# Editing an antibody Fv against a Thermofilum MoaD/ThiS family protein

An arginine on a helix of the target, a MoaD/ThiS family protein from Thermofilum, offers a binder both a positive charge and a long stem to pack against. Around it lie exposed leucines and strands carrying glutamates. All structures and outcomes described here are computed, and none has been checked by experiment.

Target: MRLLEVTVKYISLFRDITARREEVVELPEGARLQDLVNLLSERYSGLKEYLERGDFVALVNGKVAELEEELLGNSEVVLMPPISGG

Starting Fv: VH: EVQLVESGGGLVQPGGSLRLSCAASGFKFVTRVKHWVRQAPGKGLEWVAATILLLNLTTYADSVKGRFTISADTSKNTAYLQMNSLRAEDTAVYYCARRGDDGPYAFAYWGQGTLVTVSS VL: DIQMTQSPSSLSASVGDRVTITCRASQSNSKFLAWYQQKPGKAPKLLIYSTSKLASGVPSRFSGSRSGTDFTLTISSLQPEDFATYYCQQSSDNTTFGQGTKVEIK

This is the structural model for those sequences.
């Protein structure tokens, strides 16, 4: 099989929009964070405008990640809105 | 209210072809992986193929690679399994299945299955 | 590839008995194991996911556990509706199922 699964955790507003704290998402081997973001924006219409505008922070296994980051199986991806310090 | 309904099974001769359908409802069709799992009469379960349409991925078990292909009609929320060069060992009930939302690597949703019989 | 060896292949038990079914993984790195119940003529039904977590609507008499490479499904008090075949499933590198255990009730 050439599929992997990652756990996505939703924080703050994104938890409210998705109505869940976390979920497991199936992705092809070699998928990048961009692929996950695209998939979630289509799965959840309420996320789409935030994700397309770049109004989010992603942590992959506890580290801030860029859209080009390759995801490995069983990775943890945390998605949250950006927090303005003022 | 996730629902999966298979159809298109029947009797076919070795070397023949058959197309199965998996009609889906209750979820965002293009963002979810659709899986095909088969069960030969009196035997266990065998994963066959999967597709995620949004990312243009299809993947197949070695036993069917080159003979089976997946396609879909997104306007009908239906995936198809085109089975060519059928052999007696392809005789099985074919299920389409989907992973659950909460549990990793587990199939929470199954259709009722459709029987394919390949015999001379 | 990870192979799943399921035992026993069949068993007979009485209503009220405690039933134990084991799946052994060929490698120790699998931690996402599911159990399914299948009755004749029906699709499999998910019972347990992630080794020990009960799927929605599944009676609490079903439980799952792990010791090393051995995964166990337990039915604490067998009921007449538990007549079925049970399969384990793992998906670390690929999706593979155990060969099944048929539970017969007198």
């Amino acid at each position: 099989m050439r599929l992997l699964e990652v756990t996505v955790k939703y924080i703050s507003l994104f938890r409210d929009i998705t109505a869940r704290r976390e979920e497991v998402v199936e992705l092809p081997e070699g998928a990048r964070l961009q692929d996950l973001v695209n998939l979630l924006s289509e799965r959840y219409s309420g996320l789409k405008e935030y994700l397309e505008r770049g109004d989010f922070v992603a942590l992959v296994n506890g580290k801030v990640a860029e859209l080009e980051e390759e995801l490995l199986g069983n990775s943890e991806v945390v998605l949250m809105p950006p927090i303005s310090g003022g | 209210e996730v629902q999966l309904v298979e159809s298109g099974g029947g009797l076919v001769q070795p070397g023949g072809s058959l197309r199965l359908s998996c009609a889906a409802s209750g979820f965002k069709f293009v963002t979810r992986v659709k899986h095909w799992v088969r069960q030969a009469p009196g035997k266990g379960l065998e994963w066959v193929a999967a597709t995620i349409l949004l990312l243009n991925l299809t993947t197949y078990a070695d036993s069917v690679k080159g003979r089976f292909t997946i396609s879909a009609d997104t306007s009908k929320n239906t995936a198809y399994l085109q089975m060519n060069s059928l052999r007696a060992e392809d005789t099985a009930v074919y299920y389409c299945a989907r992973r659950g939302d909460d549990g990793p690597y587990a199939f929470a949703y199954w259709g009722q299955g459709t029987l394919v019989t390949v015999s001379s | 590839d990870i192979q799943m060896t399921q035992s026993p292949s069949s068993l007979s038990a009485s209503v009220g008995d405690r039933v134990t079914i084991t799946c052994r993984a060929s490698q120790s790195n699998s931690k996402f194991l599911a159990w399914y119940q299948q009755k004749p003529g029906k699709a499999p039904k998910l019972l347990i996911y992630s080794t020990s977590k009960l799927a929605s609507g599944v009676p609490s008499r079903f439980s799952g556990s792990r010791s090393g490479t051995d995964f166990t499904l337990t039915i604490s008090s067998l009921q007449p509706e538990d007549f079925a075949t049970y399969y384990c499933q793992q998906s670390s590198d690929n999706t593979t199922f155990g060969q099944g255990t048929k539970v017969e009730i007198k």

Residues are numbered sequentially along each chain, and those labelled heavy or light belong to the antibody. Each variant is made from the running best, initially the starting Fv, and compared with it.

## 1. Light Thr95Phe

Light Thr95, in CDR-L3, makes no steady contact with the target. Replacing it with phenylalanine is predicted to weaken binding, and the edit is dropped. The complex has no reliable pose, so contacts cannot explain the loss.

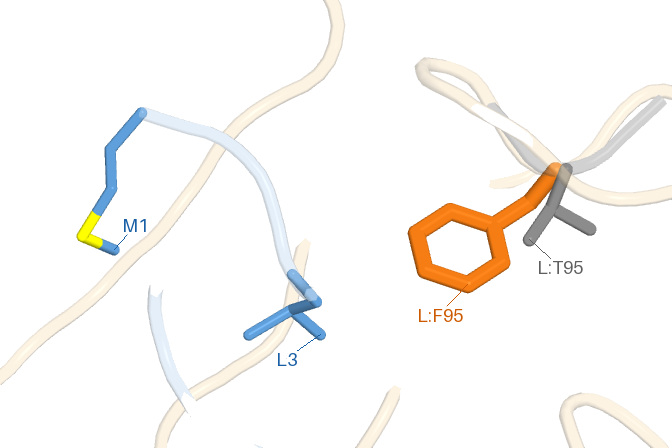
Light Thr95Phe with target Met1 and Leu3, showing the old side chain in gray, the new one in orange and target residues in blue. In every panel, a dashed line is a polar contact in that particular model; the description keeps to bonds found in a majority of the models.

## 2. Heavy Leu54Gly

Heavy Leu54, in CDR-H2, rests against Leu39 and Glu42 on the target helix. The glycine variant scores far below the running best and cannot be placed with confidence. Removing the side chain probably costs nonpolar packing against the helix.

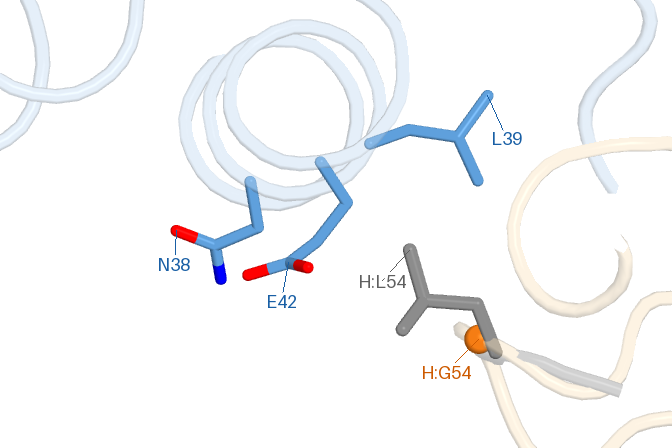
Heavy Leu54Gly with target Asn38, Leu39 and Glu42.

## 3. Heavy Arg32Tyr

Heavy Arg32, in CDR-H1, packs against target Arg43, with its charge close to both that residue and target Arg20. Tyrosine is predicted to strengthen binding, and this variant becomes the running best. The ring keeps the Arg43 contact, while heavy Leu57 loses touch with target Leu3. The likely gain is relief of charge repulsion without loss of packing.

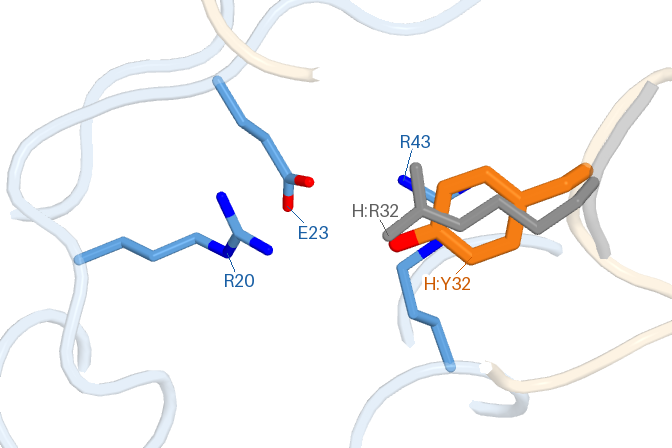
Heavy Arg32Tyr with target Arg20, Glu23 and Arg43.

## 4. Heavy Tyr32Trp

The new heavy Tyr32, lying against target Arg43, is exchanged for tryptophan. Predicted binding weakens sharply, so tyrosine stays. Tryptophan still packs on Arg43, and the contacts alone do not explain the drop. Its larger ring may fit poorly here.

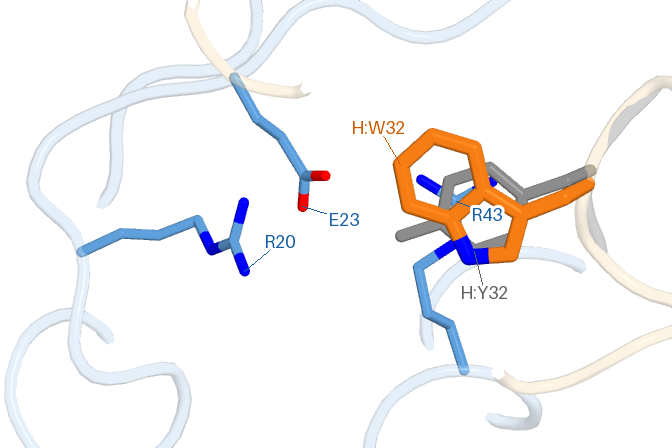
Heavy Tyr32Trp with target Arg20, Glu23 and Arg43.

## 5. Light Ser92Thr

Light Ser92, in CDR-L3, only grazes target Arg2. With threonine, the design scores level with the running best, which is retained. The contact remains marginal, so the added methyl group probably has little to act on. Elsewhere, heavy Leu57 regains target Leu3.

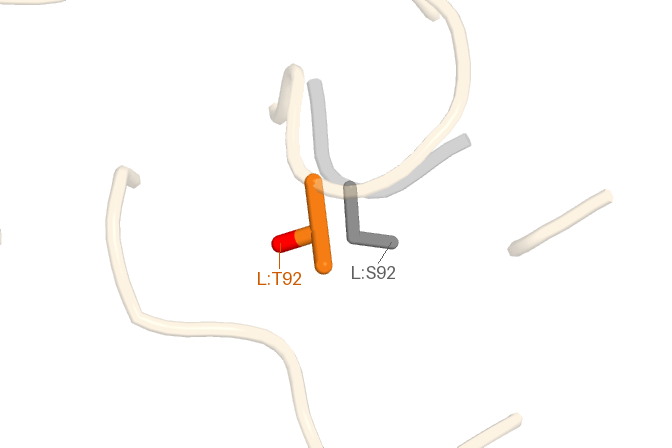
Light Ser92Thr, with no target residue near enough to draw.

## 6. Heavy Arg99Ser, light Phe32Leu and light Asp93Tyr

Heavy Arg99, in CDR-H3, forms salt bridges with target Glu5 and Glu26. Light Phe32, in CDR-L1, packs on target Asn74, and light Asp93 has a backbone hydrogen bond to target Arg2. Together the edits are predicted to weaken binding greatly and are discarded. No dependable pose emerges. Losing the salt bridges is a plausible cause, though no edit is isolated.

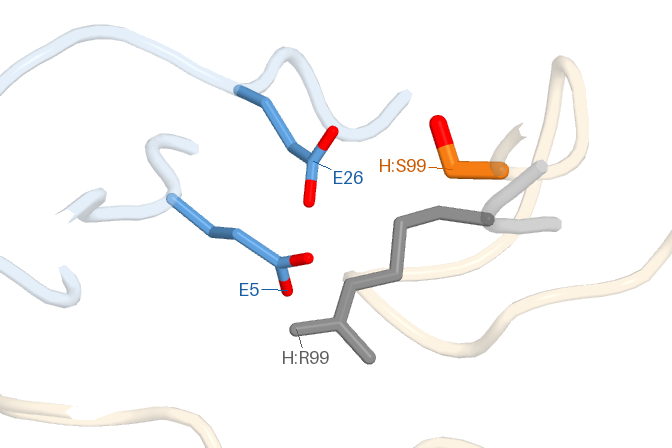
Heavy Arg99Ser with target Glu5 and Glu26.

## 7. Heavy Ile52Asp

Heavy Ile52, in CDR-H2, sits against target Leu3, Leu27 and Pro28. Aspartate puts the design far below the running best and leaves its pose uncertain. A carboxylate is probably costly to bury on this nonpolar patch, especially near target Glu26.

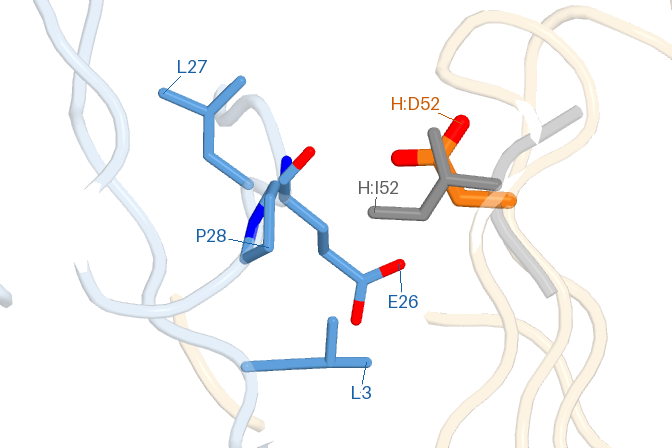
Heavy Ile52Asp with target Leu3, Glu26, Leu27 and Pro28.

## 8. Heavy Tyr32Ala, heavy Tyr105Asn and light Asp93Ala

Heavy Tyr32 packs on target Arg43, and light Asp93 has its backbone bond to target Arg2. Heavy Tyr105, in CDR-H3, lies against target Glu5 and hydrogen bonds to it and to target Asn74. The combination scores far below the running best, which stands. No trustworthy pose is found. Removing both rings may cost too much packing, but the edits cannot be separated.

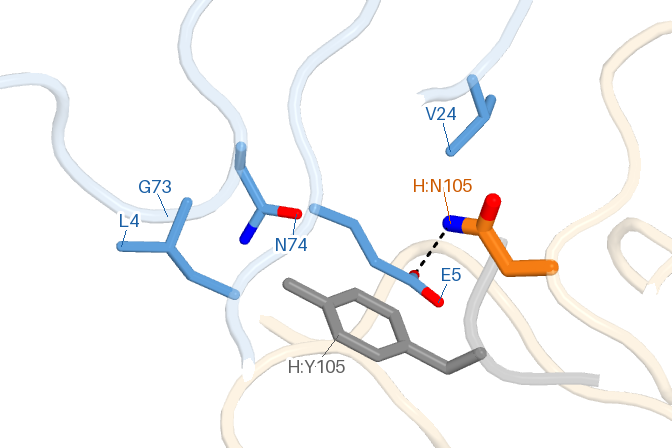
Heavy Tyr105Asn with target Leu4, Glu5, Val24, Gly73 and Asn74.

## 9. Heavy Tyr32Ser

Serine replaces the heavy Tyr32 ring that covers target Arg43. A large weakening of binding is predicted, with no settled pose, and tyrosine is kept. Since serine is also neutral, avoiding positive charge is apparently not enough. The position seems to need a side chain that reaches Arg43 with less bulk than tryptophan.

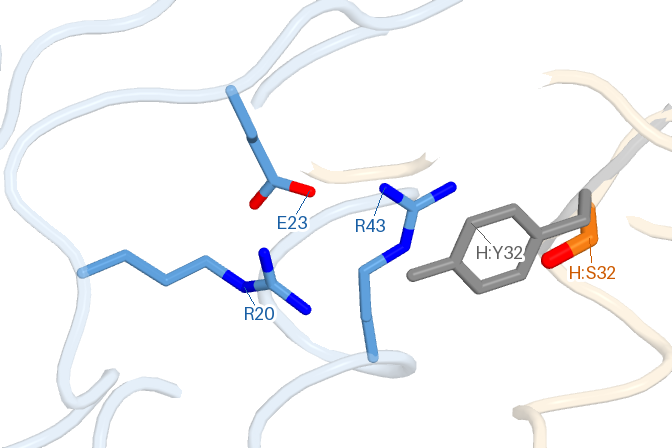
Heavy Tyr32Ser with target Arg20, Glu23 and Arg43.

## 10. Heavy Asp101Glu, heavy Tyr105Phe and light Phe32Arg

Heavy Asp101, in CDR-H3, forms a salt bridge with target Arg20 and a backbone bond with target Val24, while sitting near the like charge of target Glu23. Heavy Tyr105 engages target Glu5 and Asn74, and light Phe32 packs on Asn74. This variant scores below the running best and is set aside.

Heavy Glu101 keeps the bridge and backbone bond and avoids Glu23. Heavy Phe105 loses the hydrogen bonds to Asn74 and the Glu5 backbone, while light Arg32 trades packing on Asn74 for a hydrogen bond. The rearrangement around Asn74 may be responsible, but no single edit can be blamed.

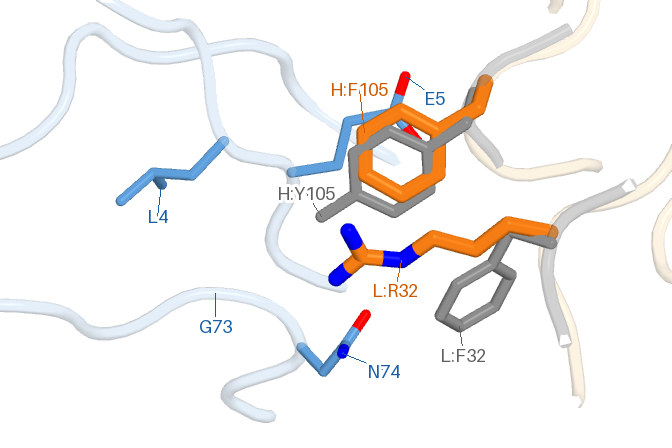
Heavy Tyr105Phe and light Phe32Arg with target Leu4, Glu5, Gly73 and Asn74.

## 11. Heavy Lys28Gln

Heavy Lys28, in CDR-H1, packs on target Arg43. Glutamine leaves predicted binding essentially unchanged and is not adopted. It makes the same contact, suggesting that the lysine's charge matters little.

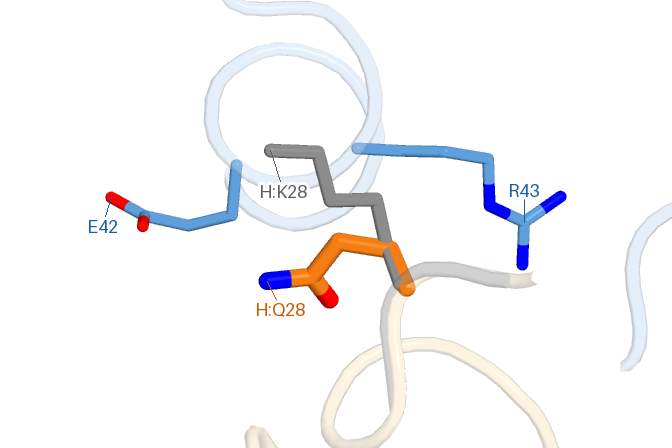
Heavy Lys28Gln with target Glu42 and Arg43.

## 12. Heavy Leu55Gly, heavy Asp102Ser and light Phe32Trp

Heavy Leu55, in CDR-H2, packs on target Pro28, and light Phe32 on target Asn74. Heavy Asp102, in CDR-H3, brushes target Glu22 and Val24. The edits are predicted to weaken binding and are not kept. Heavy Gly55 makes no steady contact, light Trp32 hardly reaches Asn74, and heavy Ser102 only skims Val24. Heavy Val33 and Thr59 gain packing on target Leu3, which apparently does not offset these losses.

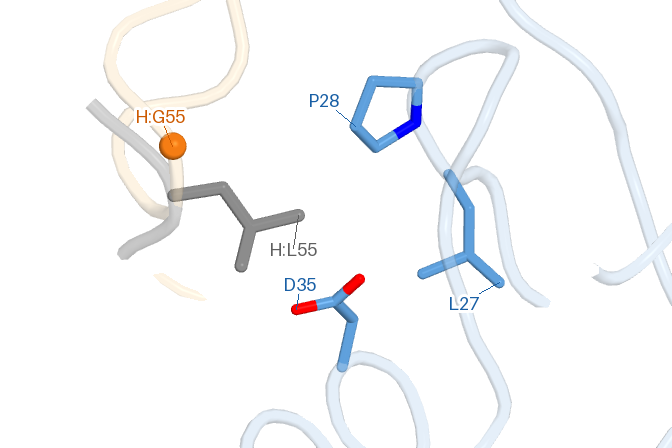
Heavy Leu55Gly with target Leu27, Pro28 and Asp35.

## 13. Heavy Lys28His

Heavy Lys28, which contacts only target Arg43, now becomes histidine. The variant scores above the running best and replaces it. Histidine packs on both target Glu42 and Arg43 and hydrogen bonds to the Glu42 backbone. Glutamine removes the charge without benefit, so these added contacts are the likelier source of the gain.

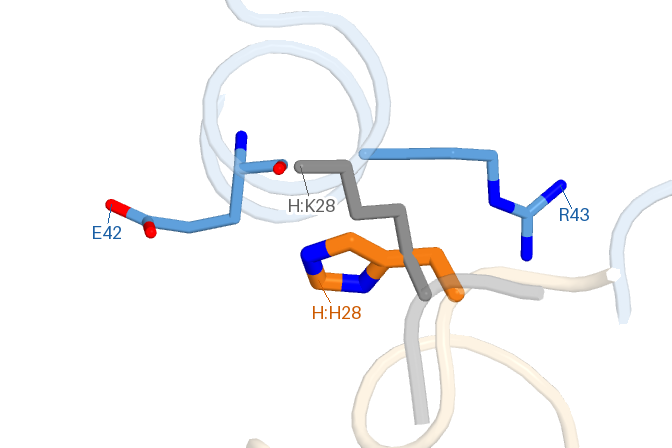
Heavy Lys28His with target Glu42 and Arg43.

## 14. Heavy Asp101Ala, heavy Gly103Phe and heavy Tyr105Asp

Within CDR-H3, heavy Asp101 pairs with target Arg20, heavy Gly103 lightly touches target Glu5 and Val24, and heavy Tyr105 engages target Glu5 and Asn74. The variant scores about even with the running best, which stays in place.

Heavy Ala101 keeps the backbone bond to Val24, and heavy Asp102 takes over the Arg20 salt bridge. Heavy Phe103 finds no steady partner. Heavy Asp105 keeps its backbone bond to Glu5, but loses its other contacts and brings like charges together. The preserved backbone bonds and substitute bridge may explain the tolerance.

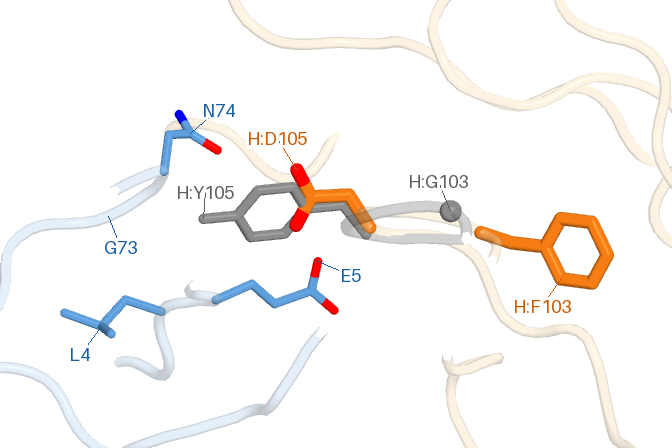
Heavy Tyr105Asp and heavy Gly103Phe with target Leu4, Glu5, Gly73 and Asn74.

## 15. Heavy Tyr32Trp, heavy Ala50Ile and heavy Tyr105Thr

In the running best, heavy Tyr32 packs on target Arg43 and hydrogen bonds to target Arg20. Heavy Ala50, in CDR-H2, just reaches target Leu3, and heavy Tyr105 contacts target Glu5 and Asn74. Binding is predicted to weaken severely, and the edits are dropped. The pose is unresolved. Tyr32Trp alone causes a large loss in variant 4, so it may be sufficient here.

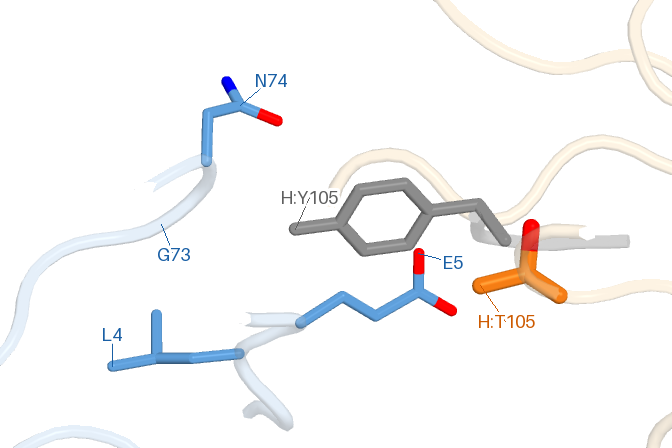
Heavy Tyr105Thr with target Leu4, Glu5, Gly73 and Asn74.

## 16. Light Asn94Tyr

Light Asn94, in CDR-L3, makes only glancing contact with target Arg2. Tyrosine has no clear effect on predicted binding and is not carried forward. The ring remains just as peripheral, which likely explains the indifference.

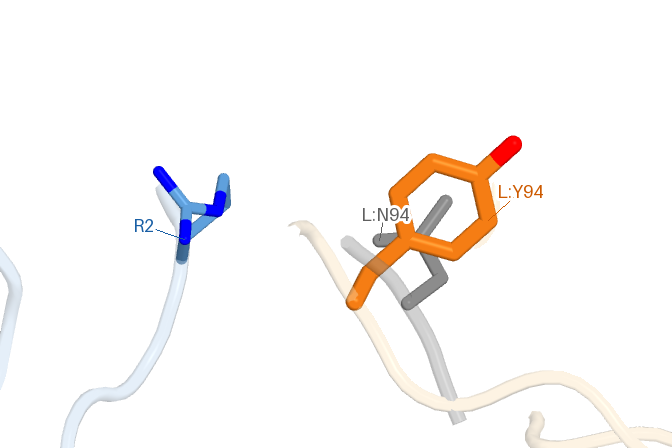
Light Asn94Tyr with target Arg2.

## 17. Heavy Leu54Asp

Heavy Leu54, packed on target Leu39 and Glu42, is changed to aspartate. The design scores far below the running best and lacks a reliable pose. Like glycine, aspartate probably fails to cover Leu39, and its charge may also repel Glu42.

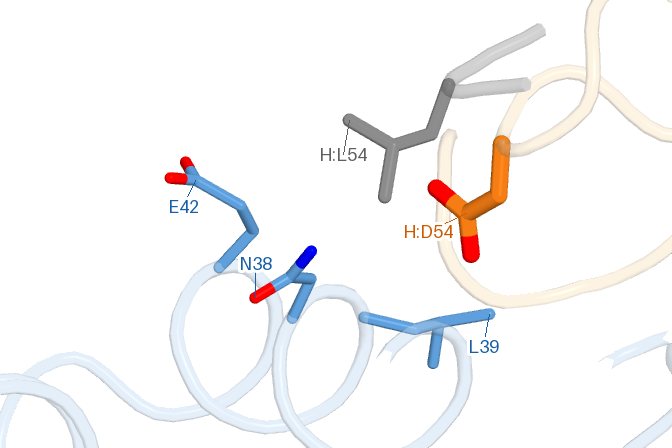
Heavy Leu54Asp, laid onto the earlier design's pose, with target Asn38, Leu39 and Glu42.

## 18. Heavy Ile52Leu, heavy Leu55Phe and heavy Leu57Ala

In CDR-H2, heavy Ile52 now packs on target Leu3 and Leu27, while heavy Leu55 and Leu57 both rest on target Pro28. These edits are predicted to strengthen binding, and the variant becomes the running best.

Heavy Leu52 packs on Leu27 and Pro28, heavy Phe55 extends from Pro28 to target Asp35 and Leu39, and heavy Ala57 contacts Pro28 and target Met1. Heavy Val33 and Thr59 pick up Leu3, and light Asp93 gains a salt bridge with target Arg2. Broader nonpolar coverage is a likely reason, although the credit belongs to the set.

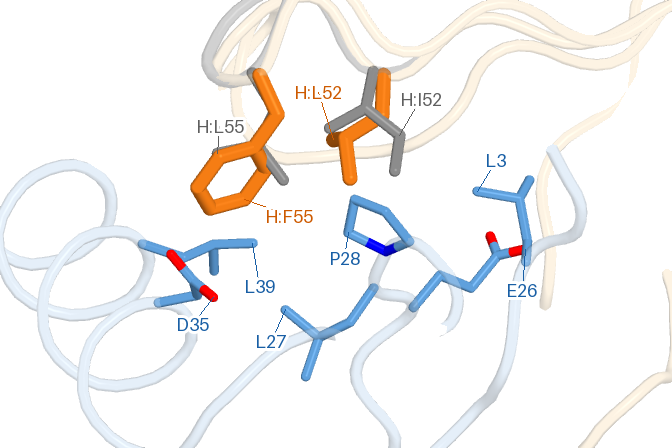
Heavy Ile52Leu and heavy Leu55Phe with target Leu3, Glu26, Leu27, Pro28, Asp35 and Leu39.

## The best design and the target's preferences

Variant 18 is the overall best, carrying heavy Lys28His, Arg32Tyr, Ile52Leu, Leu55Phe and Leu57Ala. It scores far above the starting Fv, and its interface is predicted with confidence.

Final Fv: VH: EVQLVESGGGLVQPGGSLRLSCAASGFHFVTYVKHWVRQAPGKGLEWVAATLLLFNATTYADSVKGRFTISADTSKNTAYLQMNSLRAEDTAVYYCARRGDDGPYAFAYWGQGTLVTVSS VL: DIQMTQSPSSLSASVGDRVTITCRASQSNSKFLAWYQQKPGKAPKLLIYSTSKLASGVPSRFSGSRSGTDFTLTISSLQPEDFATYYCQQSSDNTTFGQGTKVEIK

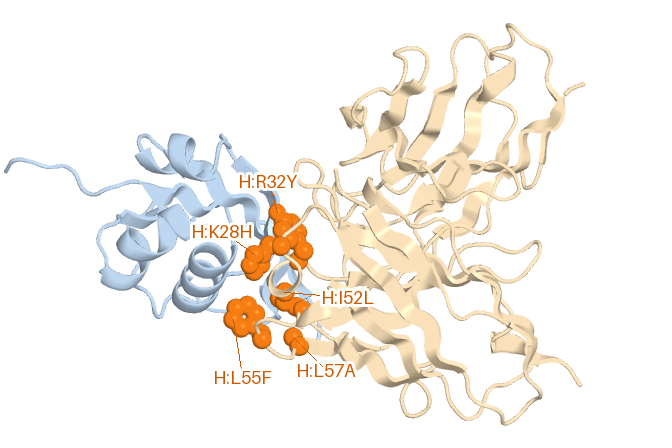
The final complex, with the target in pale blue, the binder in pale orange and side chains that differ from the start as orange spheres.

At target Glu42 and Arg43, the predictions favor histidine at heavy 28 and tyrosine at heavy 32, alongside the packing and hydrogen bonds of heavy Thr31. Across target Leu27, Pro28 and Leu39, they favor nonpolar side chains: leucine at heavy 52 and 54, with phenylalanine at 55 and alanine at 57 supported only in combination.

Along the target's strands and neighboring loops, the favored design keeps polar partners: heavy Arg99 for Glu5 and Glu26, heavy His35 for Glu26, a CDR-H3 carboxylate for Arg20, and backbone bonds from heavy 101 and 105 to Val24 and Glu5. These are not tested singly, and the side chains at heavy 101 and 105 appear replaceable in at least one combination.

The predictions disfavor arginine, tryptophan or serine at heavy 32, aspartate at heavy 52 or 54, glycine at heavy 54 and phenylalanine at light 95. The edits tried at light 92 and 94, on the rim of the interface, offer no predicted gain.